# Lab notebook: an antibody Fv against the toxin RelE

The target was RelE, the bacterial toxin of a toxin-antitoxin pair, and the binder was an antibody Fv made of a heavy chain (HC) and a light chain (LC). Structures and effects alike were computed from models of the interface; nothing here was measured at the bench. Binder residues carry an HC or LC label and are numbered sequentially along each chain, not by an antibody scheme.

Target sequence: MRIVNRQITDQAKRKYTDCKKSINCWITECEKVIWNTTQDIKNKYRTASFLHNNIVIFNIKGNTYRLVIKVAYKNKTVYIIWFGTHEDYQKKDWEKADKGATDE

Starting design: VH: EVQLQQSGPGLVKPSQTLSLTCAISGDSISKLFRYWNWIRQSPSRGLEWLGRTFYNIGWINDYAVSVKSRITINPDTSKNQFSLQLNSVTPEDTAVYYCARDYPSLFSPNLSYALAVWGQGTMVTVSS VL: QAVVTQPASVSGSPGQSITISCTGTSSDVRRFNFVSWYQQHPGKAPKLIIYENSKRPSGISYRFSGSKSGNTASLTISGLQAEDEANYYCSSFFENYSFGGGTKVTVL

Modelled complex:
């Protein structure tokens, strides 16, 4: 997959030095493969969560960090959306953000 | 209603720094999934994206390659505004400068990257 | 670098339909995506009229429609009116925004 918005994970590696190896591993694996379906992701990342609209949430460095992406399967592209601690992730209602996030 | 109000000088001498400010009302600069852009427009270059700032676990800046060595975009959360600084200007930097907010549609079936809210524009002339 | 191209001008008579093309120059069609269209009247900021290739923001007339096929996107203005006389810019997004050179629409 091609990865877009890597600035988010680059910032995360600078701020959380203990996740650097885990983030680099995820990036390397993502760039080696093509995901056509959610099952392709599930086969490798069994603990990943799947939300509406092709949003995928990965556990990074066990349960310490969360990586949120959006997958464009047809374009073979991954958009990095958000990275943070498990605690910061839990403070957000990601399901409700889907239905009321636009000001339009 | 979200509004962007620009301010800054309209005349800058060559080799000096262009400095503009965009004040935000009806939204907060530090909210997630808010991207704060600078764009310029000239007769010779048309519309040109210069860069953006946004917040994740801290502030992130993305700059156009053409200006990356000269540009700085700074958020100011206490004033709910963001600034543009462009160093070492030449007459080729003469343009109308706009700030704009894009709003990605995070959970739509397709990603939406569009500049939906624009400032009023600031004509900046670089001249001796 | 994803350069986007547009015709310099298009003209039509009141009531006609006109189409403005927007073409990505990259051989990688994935770099030409998230096409948006902006209308700009003289002395005013650009106004978003189409996003996500074909969607209209609230308050934009149904006379404006967008489409995309491969490396080419189109803006169609049906029922052309005098107030449609403006410059029209397409954009694509891939890590950053790329704008077309603009198309001047003249209403005859």
């Amino acid at each position: 997959m091609r990865i877009v918005n890597r600035q988010i994970t680059d910032q995360a590696k600078r701020k959380y030095t203990d996740c650097k190896k885990s983030i680099n591993c995820w990036i390397t694996e993502c760039e080696k493969v093509i995901w056509n379906t959610t099952q392709d992701i599930k086969n490798k990342y069994r603990t990943a969560s799947f939300l509406h609209n092709n949003i995928v949430i990965f556990n990074i460095k066990g349960n310490t960090y969360r990586l949120v992406i959006k997958v464009a399967y047809k374009n073979k592209t991954v958009y990095i959306i958000w990275f943070g601690t498990h605690e910061d992730y839990q403070k957000k209602d990601w399901e409700k953000a889907d239905k009321g996030a636009t000001d339009e | 209603e979200v509004q962007l109000q620009q301010s800054g000088p309209g005349l800058v001498k060559p080799s000096q720094t262009l400095s503009l400010t965009c004040a935000i009302s009806g939204d907060s600069i530090s909210k997630l999934f808010r991207y704060w852009n600078w764009i310029r427009q000239s007769p010779s270059r048309g519309l040109e994206w210069l860069g953006r700032t946004f917040y994740n676990i801290g502030w992130i800046n993305d700059y156009a390659v053409s200006v990356k060595s000269r540009i700085t975009i700074n958020p100011d959360t206490s004033k709910n505004q963001f600034s543009l600084q462009l160093n070492s200007v030449t007459p080729e930097d003469t343009a109308v400068y706009y700030c704009a907010r894009d709003y990605p549609s995070l959970f739509s079936p397709n990603l939406s990257y569009a500049l939906a809210v624009w400032g009023q524009g600031t004509m900046v002339t670089v001249s001796s | 670098q994803a350069v986007v191209t547009q015709p310099a001008s298009v003209s039509g008579s009141p009531g006609q339909s006109i189409t403005i093309s927007c073409t990505g120059t990259s051989s990688d069609v994935r770099r030409f995506n998230f096409v948006s269209w902006y209308q700009q009247h003289p002395g005013k900021a650009p106004k978003l009229i189409i996003y996500e290739n074909s969607k209209r923001p609230s308050g934009i007339s149904y006379r404006f429609s967008g489409s995309k096929s491969g490396n080419t996107a189109s803006l169609t203005i049906s029922g052309l009116q005098a107030e449609d006389e403006a410059n029209y810019y397409c954009s694509s997004f891939f890590e950053n925004y790329s704008f077309g050179g603009g198309t001047k629409v003249t209403v005859l």

In the starting model the HC did most of the work. In CDR-H1, L32 lay against target W82 and K92, and F33 against I81 and W94. CDR-H2 ran along a target helix, with F54, I57 and I60 covering a stretch from Q7 to Y16. In CDR-H3, F107 sat among L51, N53, I55, W94, A97 and D98. The LC held the edge around R2, V4 and Y79, where D28 formed a salt bridge with R2. This was the first template.

## 1. HC I60→F / LC Y51→V

Round 1 paired HC I60→F with LC Y51→V, and the double mutant was predicted to diminish binding severely. HC I60, in CDR-H2, had rested against target Q7, I8 and Q11; LC Y51, in the framework, had no steady contact. The model could not place the variant with confidence, so no new contacts can be read. The bulkier phenylalanine may have been too large for the isoleucine's place. The template stayed as it was.

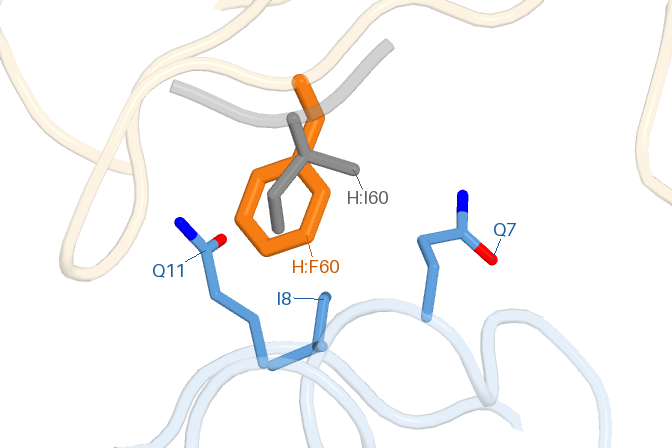
HC I60→F beside target Q7, I8 and Q11, with the old side chain in gray, the new one in orange and the target's residues in blue. Each close-up shows one of several predicted models, with close polar atoms joined by dashes; some don't hold up in repeat predictions, and the text doesn't count them.

## 2. HC F107→S / HC N110→E

Two CDR-H3 mutations, HC F107→S and N110→E, were predicted together to boost binding, and the pair became the new template. F107's broad nonpolar contact shrank to a light touch of S107 on target N53. N110 had made no steady contact, whereas E110 reached A72, N75 and Y79, with hydrogen bonds to the last two. The binder also shifted, bringing HC L32 onto W94 and L106 onto A97, while the R52 bond to N5 was lost. The new polar contacts of E110 may have outweighed the lost aromatic surface, though the two mutations were never separated.

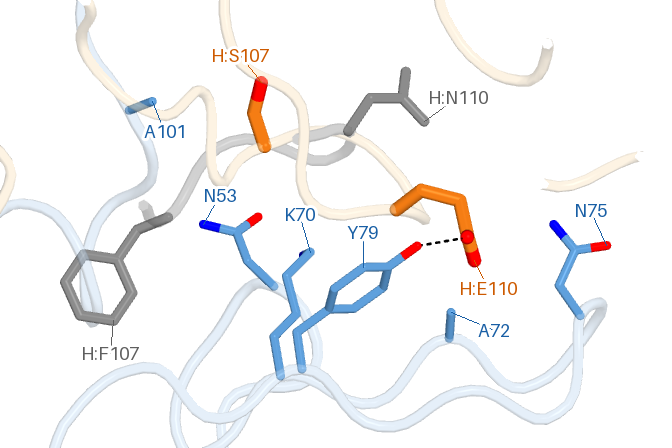
HC F107→S and N110→E near target N53, K70, A72, N75, Y79 and A101, with the earlier binder laid onto the new pose.

## 3. HC G58→R / HC S108→F

With HC G58→R in CDR-H2 and S108→F in CDR-H3, the design was expected to be a far weaker binder. Both original residues had used their backbones: G58 hydrogen-bonded to target Q11, and S108 to K70. No trustworthy placement emerged for the variant. Two large side chains where small ones had sat close to the target probably crowded the interface. The template was kept.

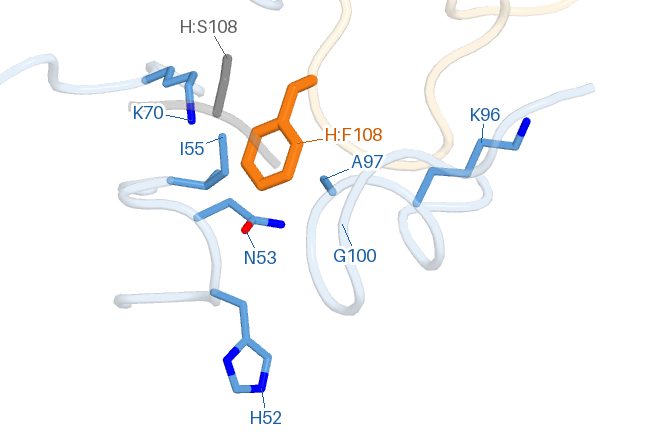
HC S108→F near target H52, N53, I55, K70, K96, A97 and G100, with the variant laid onto the earlier design's pose.

## 4. HC F54→Y / HC R101→K

HC F54→Y (CDR-H2) and R101→K (CDR-H3) came next, and a large loss of binding was predicted. Y54 still lay against target I8, as F54 had, and K101 merely grazed T102. Elsewhere the pose moved: the backbone bonds of HC L106 and S108 to K70 disappeared, while L111 gained one to the same residue. Those exchanges do not fully explain so large a drop. The template did not change.

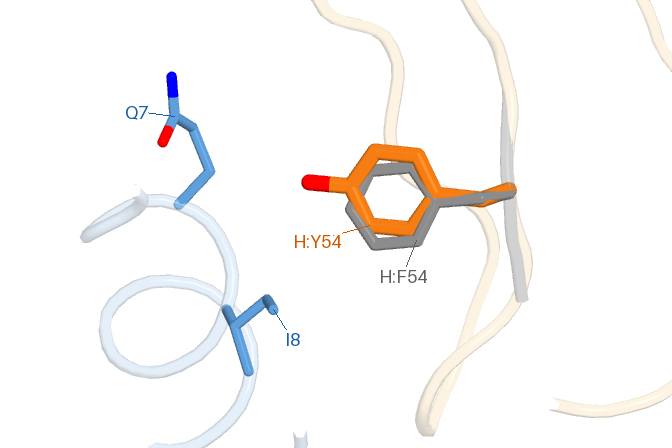
HC F54→Y beside target Q7 and I8.

## 5. HC F54→L / HC I57→F / LC Y51→F / LC F94→L

This four-way change, HC F54→L/I57→F with LC Y51→F/F94→L, was expected to be a much weaker binder than the template, which was retained. HC F54 had covered target I8, and I57 had nestled against Q11, A12, K15 and Y16 while its backbone bonded to K15. LC F94, in CDR-L3, had touched V4; LC Y51 only brushed D103. The variant had no reliable modelled position. Three nonpolar contacts were resized at once, which may have spoiled the fit, but no single mutation can be blamed.

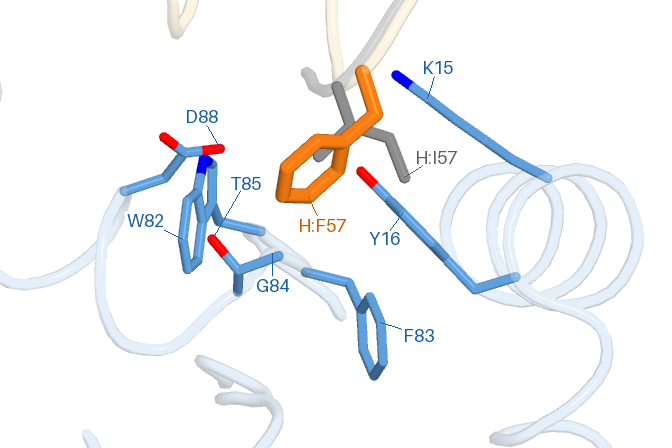
HC I57→F near target K15, Y16, W82, F83, G84, T85 and D88.

## 6. HC P104→I / LC R31→D

HC P104→I (CDR-H3) with LC R31→D (CDR-L1) was predicted to boost binding, and both mutations entered the template. P104 had only grazed target A101; I104 settled against I81. R31 had no steady contact, while D31 formed a salt bridge with R2. After a shift in pose, HC R34 also hydrogen-bonded to the backbones of A97 and K99. Opposite charge at R2 and nonpolar contact at I81 both suit their surroundings, but the round does not show how much each contributed.

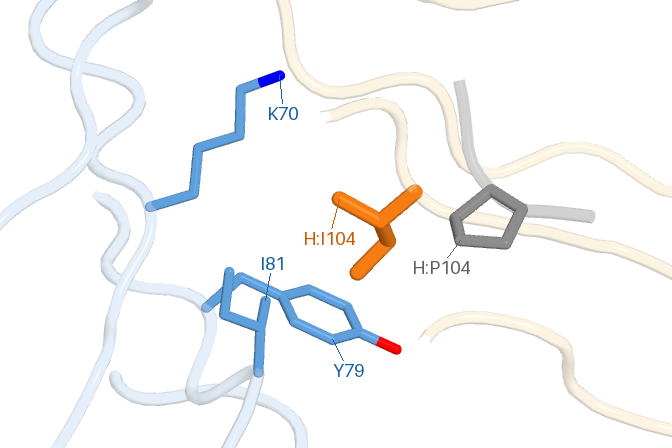
HC P104→I near target K70, Y79 and I81.

## 7. HC K31→R / HC S105→K

HC K31→R (CDR-H1) and S105→K (CDR-H3) left predicted binding about where it was, so the template stood. R31 kept the hydrogen bond to the backbone of target K99, and K105 kept its own backbone's bond to K70. The likely reason is simple: one mutation preserved the positive charge, and the other changed a side chain that was not making the listed bond.

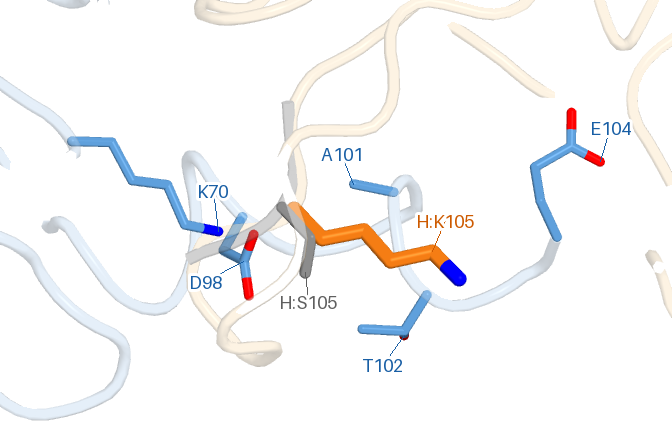
HC S105→K near target K70, D98, A101, T102 and E104.

## 8. HC I60→Q / HC S108→Y

Changing HC I60→Q and S108→Y was predicted to diminish binding by a wide margin. Q60 bonded to target Q11 but gave up I60's contacts with Q7 and I8. Y108 lost the backbone bond to K70 and only skimmed N53 and K70. A polar side chain is a poor match for I8, which may account for part of the fall. The template carried on unchanged.

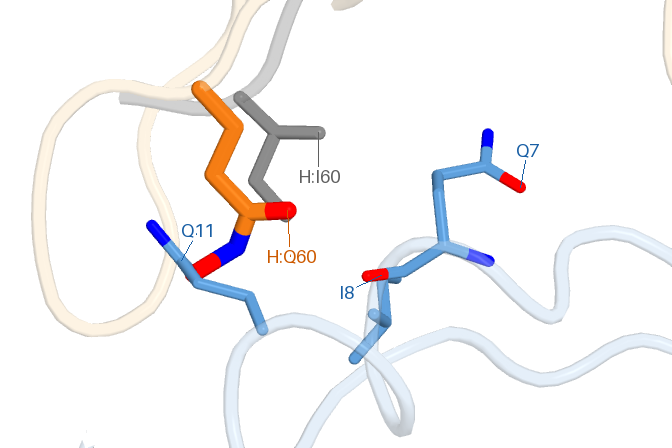
HC I60→Q beside target Q7, I8 and Q11.

## 9. HC R34→K / HC Y35→L / HC N56→T / HC I104→L

The quadruple mutant HC R34→K/Y35→L/N56→T/I104→L was expected to be a weaker binder, and the template was not replaced. K34 exchanged R34's bonds to the backbones of target A97 and K99 for a salt bridge with target E104. L35 lost the bond to N5. T56 kept Q11 and W82 but lost I8 and the bond to the backbone of F83, and L104 held I81 only loosely. Fewer polar contacts probably cost more than the new salt bridge returned.

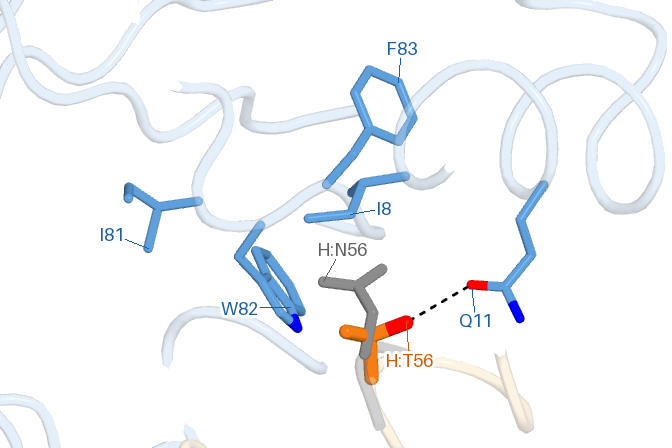
HC N56→T near target I8, Q11, I81, W82 and F83.

## 10. HC I57→F / HC L106→I / HC A116→G / LC N33→D

Binding was predicted to fall sharply with HC I57→F/L106→I/A116→G and LC N33→D. F57 turned from target Q11 and K15 toward F83, G84 and T85, keeping Y16 but losing the backbone bond to K15. I106 kept most of L106's contacts, and position 116 had none to lose. D33 still bonded to N75 but no longer to T77. The larger aromatic ring at 57 may have displaced this part of CDR-H2, although four mutations came together. The previous template remained.

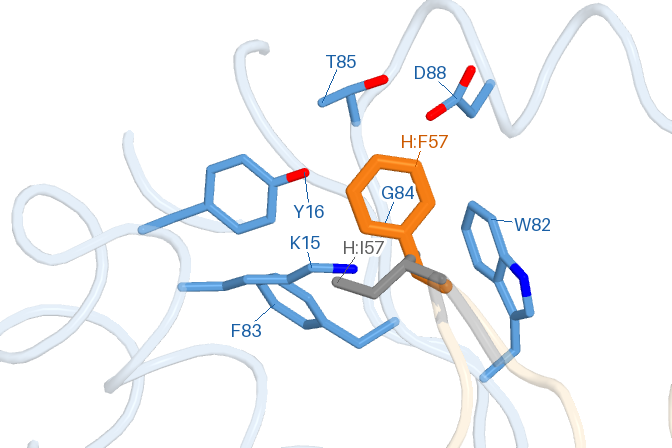
HC I57→F near target K15, Y16, W82, F83, G84, T85 and D88.

## 11. HC F33→L / HC Y103→F / LC R30→S / LC F94→Y

HC F33→L/Y103→F with LC R30→S/F94→Y was expected to bind more weakly, so the template was left alone. L33 kept only a faint contact with target I81, losing W94 and A97, and F103 lost A101 and T102. On the LC, S30 replaced a like-charged neighbor of R2 with a hydrogen bond, and Y94 still covered R2 and V4. The smaller, non-aromatic L33 probably gave up useful surface, which the tidier LC edge did not offset.

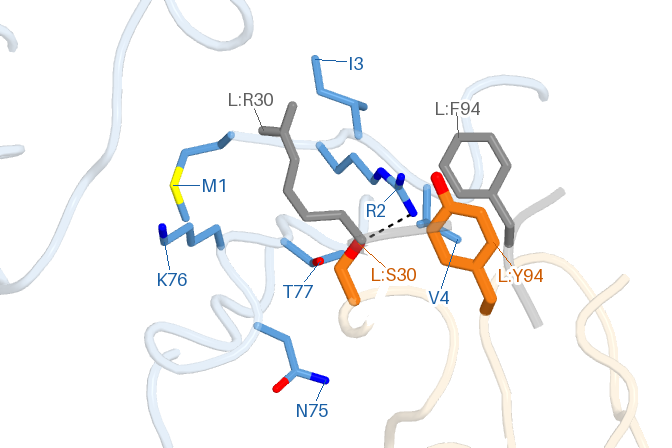
LC R30→S and F94→Y near target M1, R2, I3, V4, N75, K76 and T77.

## 12. HC S107→H / HC V117→R

No real change in binding was predicted for HC S107→H/V117→R, both in CDR-H3, and the template was kept. S107's backbone bonds to target N53 and D98 gave way to one hydrogen bond from H107 to D98. R117 formed a salt bridge with D103 where V117 had touched nothing. Losses elsewhere, including the HC R52 bond to Q7, may have canceled the added charge pairing.

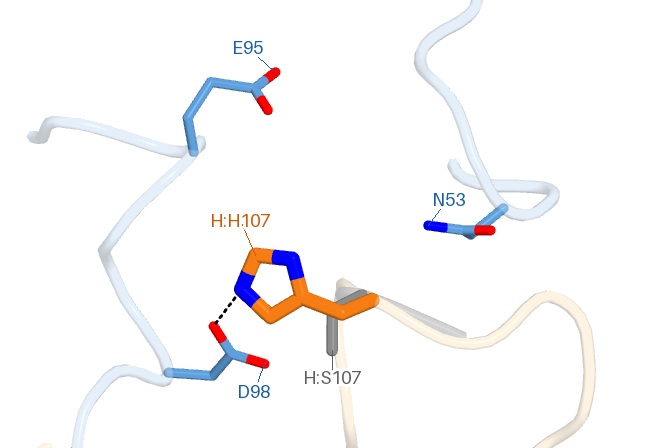
HC S107→H near target N53, E95 and D98.

## 13. HC I104→F / HC P109→D

For HC I104→F/P109→D, predicted binding was again roughly level with the template, which did not change. F104 left target I81 for G100, and D109 lost P109's contact with N53 and backbone bond to N54. The pose shifted: HC L106 took up I81 and bonded to K70, while R34 lost its bonds to A97 and K99. L106 may have compensated for the nonpolar contact that moved away.

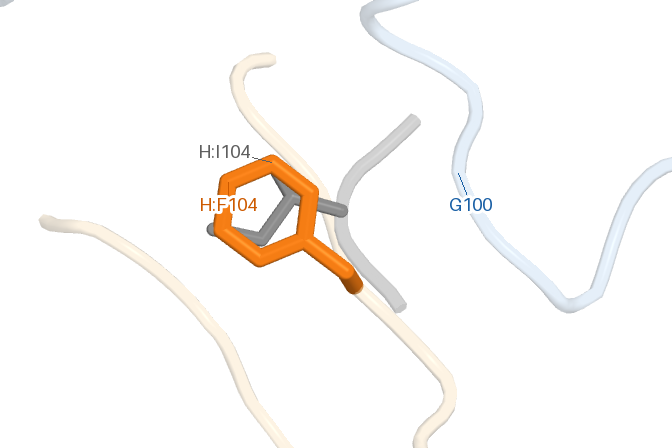
HC I104→F near target G100, with the earlier binder laid onto the new pose.

## 14. HC S105→T / HC P109→D

HC S105→T/P109→D was predicted to diminish binding, and the template held. T105 kept the backbone bond to target K70. D109 again lost the firm contact with N53 and the bond to N54, this time without L106 moving onto I81. That missing compensation may be why this pair fared worse than the previous one.

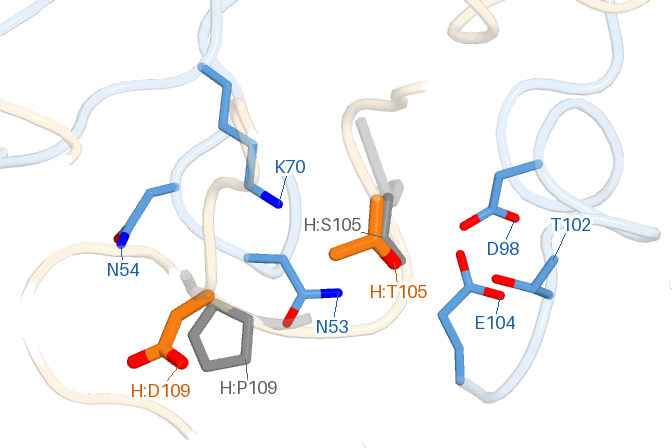
HC S105→T and P109→D near target N53, N54, K70, D98, T102 and E104.

## 15. HC Y113→T / LC V29→A / LC Y51→D / LC N53→D

HC Y113→T with LC V29→A/Y51→D/N53→D was expected to be a stronger binder, and all four mutations joined the template. T113, in CDR-H3, still touched target Y79. The LC changes made no firm contacts of their own; D53 only brushed K74. Yet HC Y35 now lay against Y79, HC R52 bonded to it, and LC N33 gained a bond to N75. The smaller T113 may have left Y79 freer to meet other residues, but the share of each mutation is unknown.

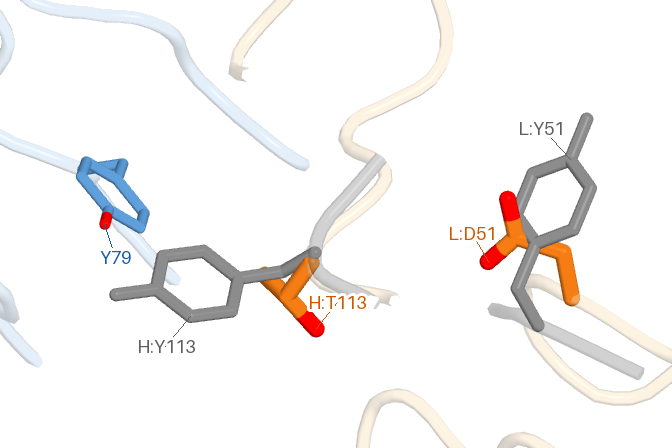
HC Y113→T and LC Y51→D, with target Y79.

## 16. HC I104→F / HC S107→L / LC N33→L / LC N96→Y

HC I104→F/S107→L with LC N33→L/N96→Y was predicted to weaken binding greatly, and the template stayed. F104 kept target Y79 but lost I81. L107 gained a backbone bond to N53. L33 lost both hydrogen bonds to N75, and Y96 touched nothing. HC Y35 and R52 also let go of Y79. Leucine's side chain cannot hydrogen-bond, which plausibly explains the loss at LC 33, if not the whole decline.

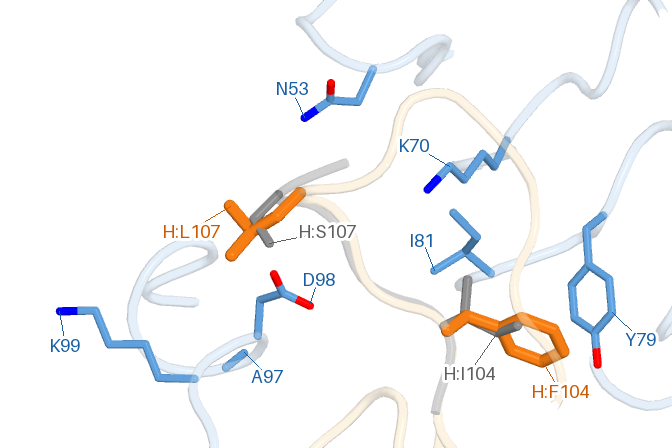
HC I104→F and S107→L near target N53, K70, Y79, I81, A97, D98 and K99.

## The best design

The template from round 15 was the overall best, and it was predicted to bind far more strongly than the starting design.

Final design: VH: EVQLQQSGPGLVKPSQTLSLTCAISGDSISKLFRYWNWIRQSPSRGLEWLGRTFYNIGWINDYAVSVKSRITINPDTSKNQFSLQLNSVTPEDTAVYYCARDYISLSSPELSTALAVWGQGTMVTVSS VL: QAVVTQPASVSGSPGQSITISCTGTSSDARDFNFVSWYQQHPGKAPKLIIDEDSKRPSGISYRFSGSKSGNTASLTISGLQAEDEANYYCSSFFENYSFGGGTKVTVL

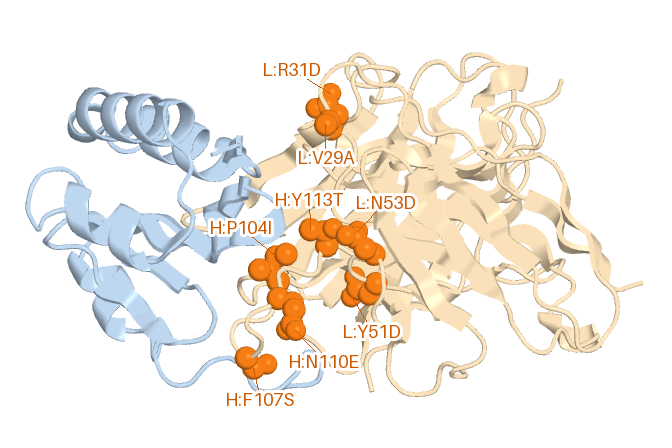
The whole final complex, with the target in pale blue, the binder in pale orange and the side chains that differ from the start as orange spheres.

## What this target wants from a binder

The predictions favored a nonpolar CDR-H2 along the target helix. HC F54, I57 and I60 covered I8, Q11, K15 and their neighbors, and every design that changed one of them was predicted to be much weaker. That held for larger, smaller and polar replacements, though always alongside other mutations. Nearby, HC N56 earned its place with polar bonds to Q11 and F83.

CDR-H1 and CDR-H3 called for nonpolar contact around I81 and W94, from HC F33 and I104, and for close backbone bonding to K70. Small S108 suited that stretch; both aromatic replacements accompanied large predicted losses. Serine at 107 belonged to a stronger design, histidine was tolerated in its pair, and leucine appeared in a much weaker one. P109 is best left alone, since aspartate there never helped.

On the LC, target R2 favored negative charge, supplied by D28 and D31, while N33 suited N75 through hydrogen bonds. Around Y79, the strongest design combined HC Y35, R52 and a small T113. New charge pairs alone were no guarantee: the one from HC R117 to D103 brought no predicted gain. The safest course the predictions support is to keep the CDR-H2 contacts intact, match charge at R2, and avoid bulk where the HC backbone lies close to the target.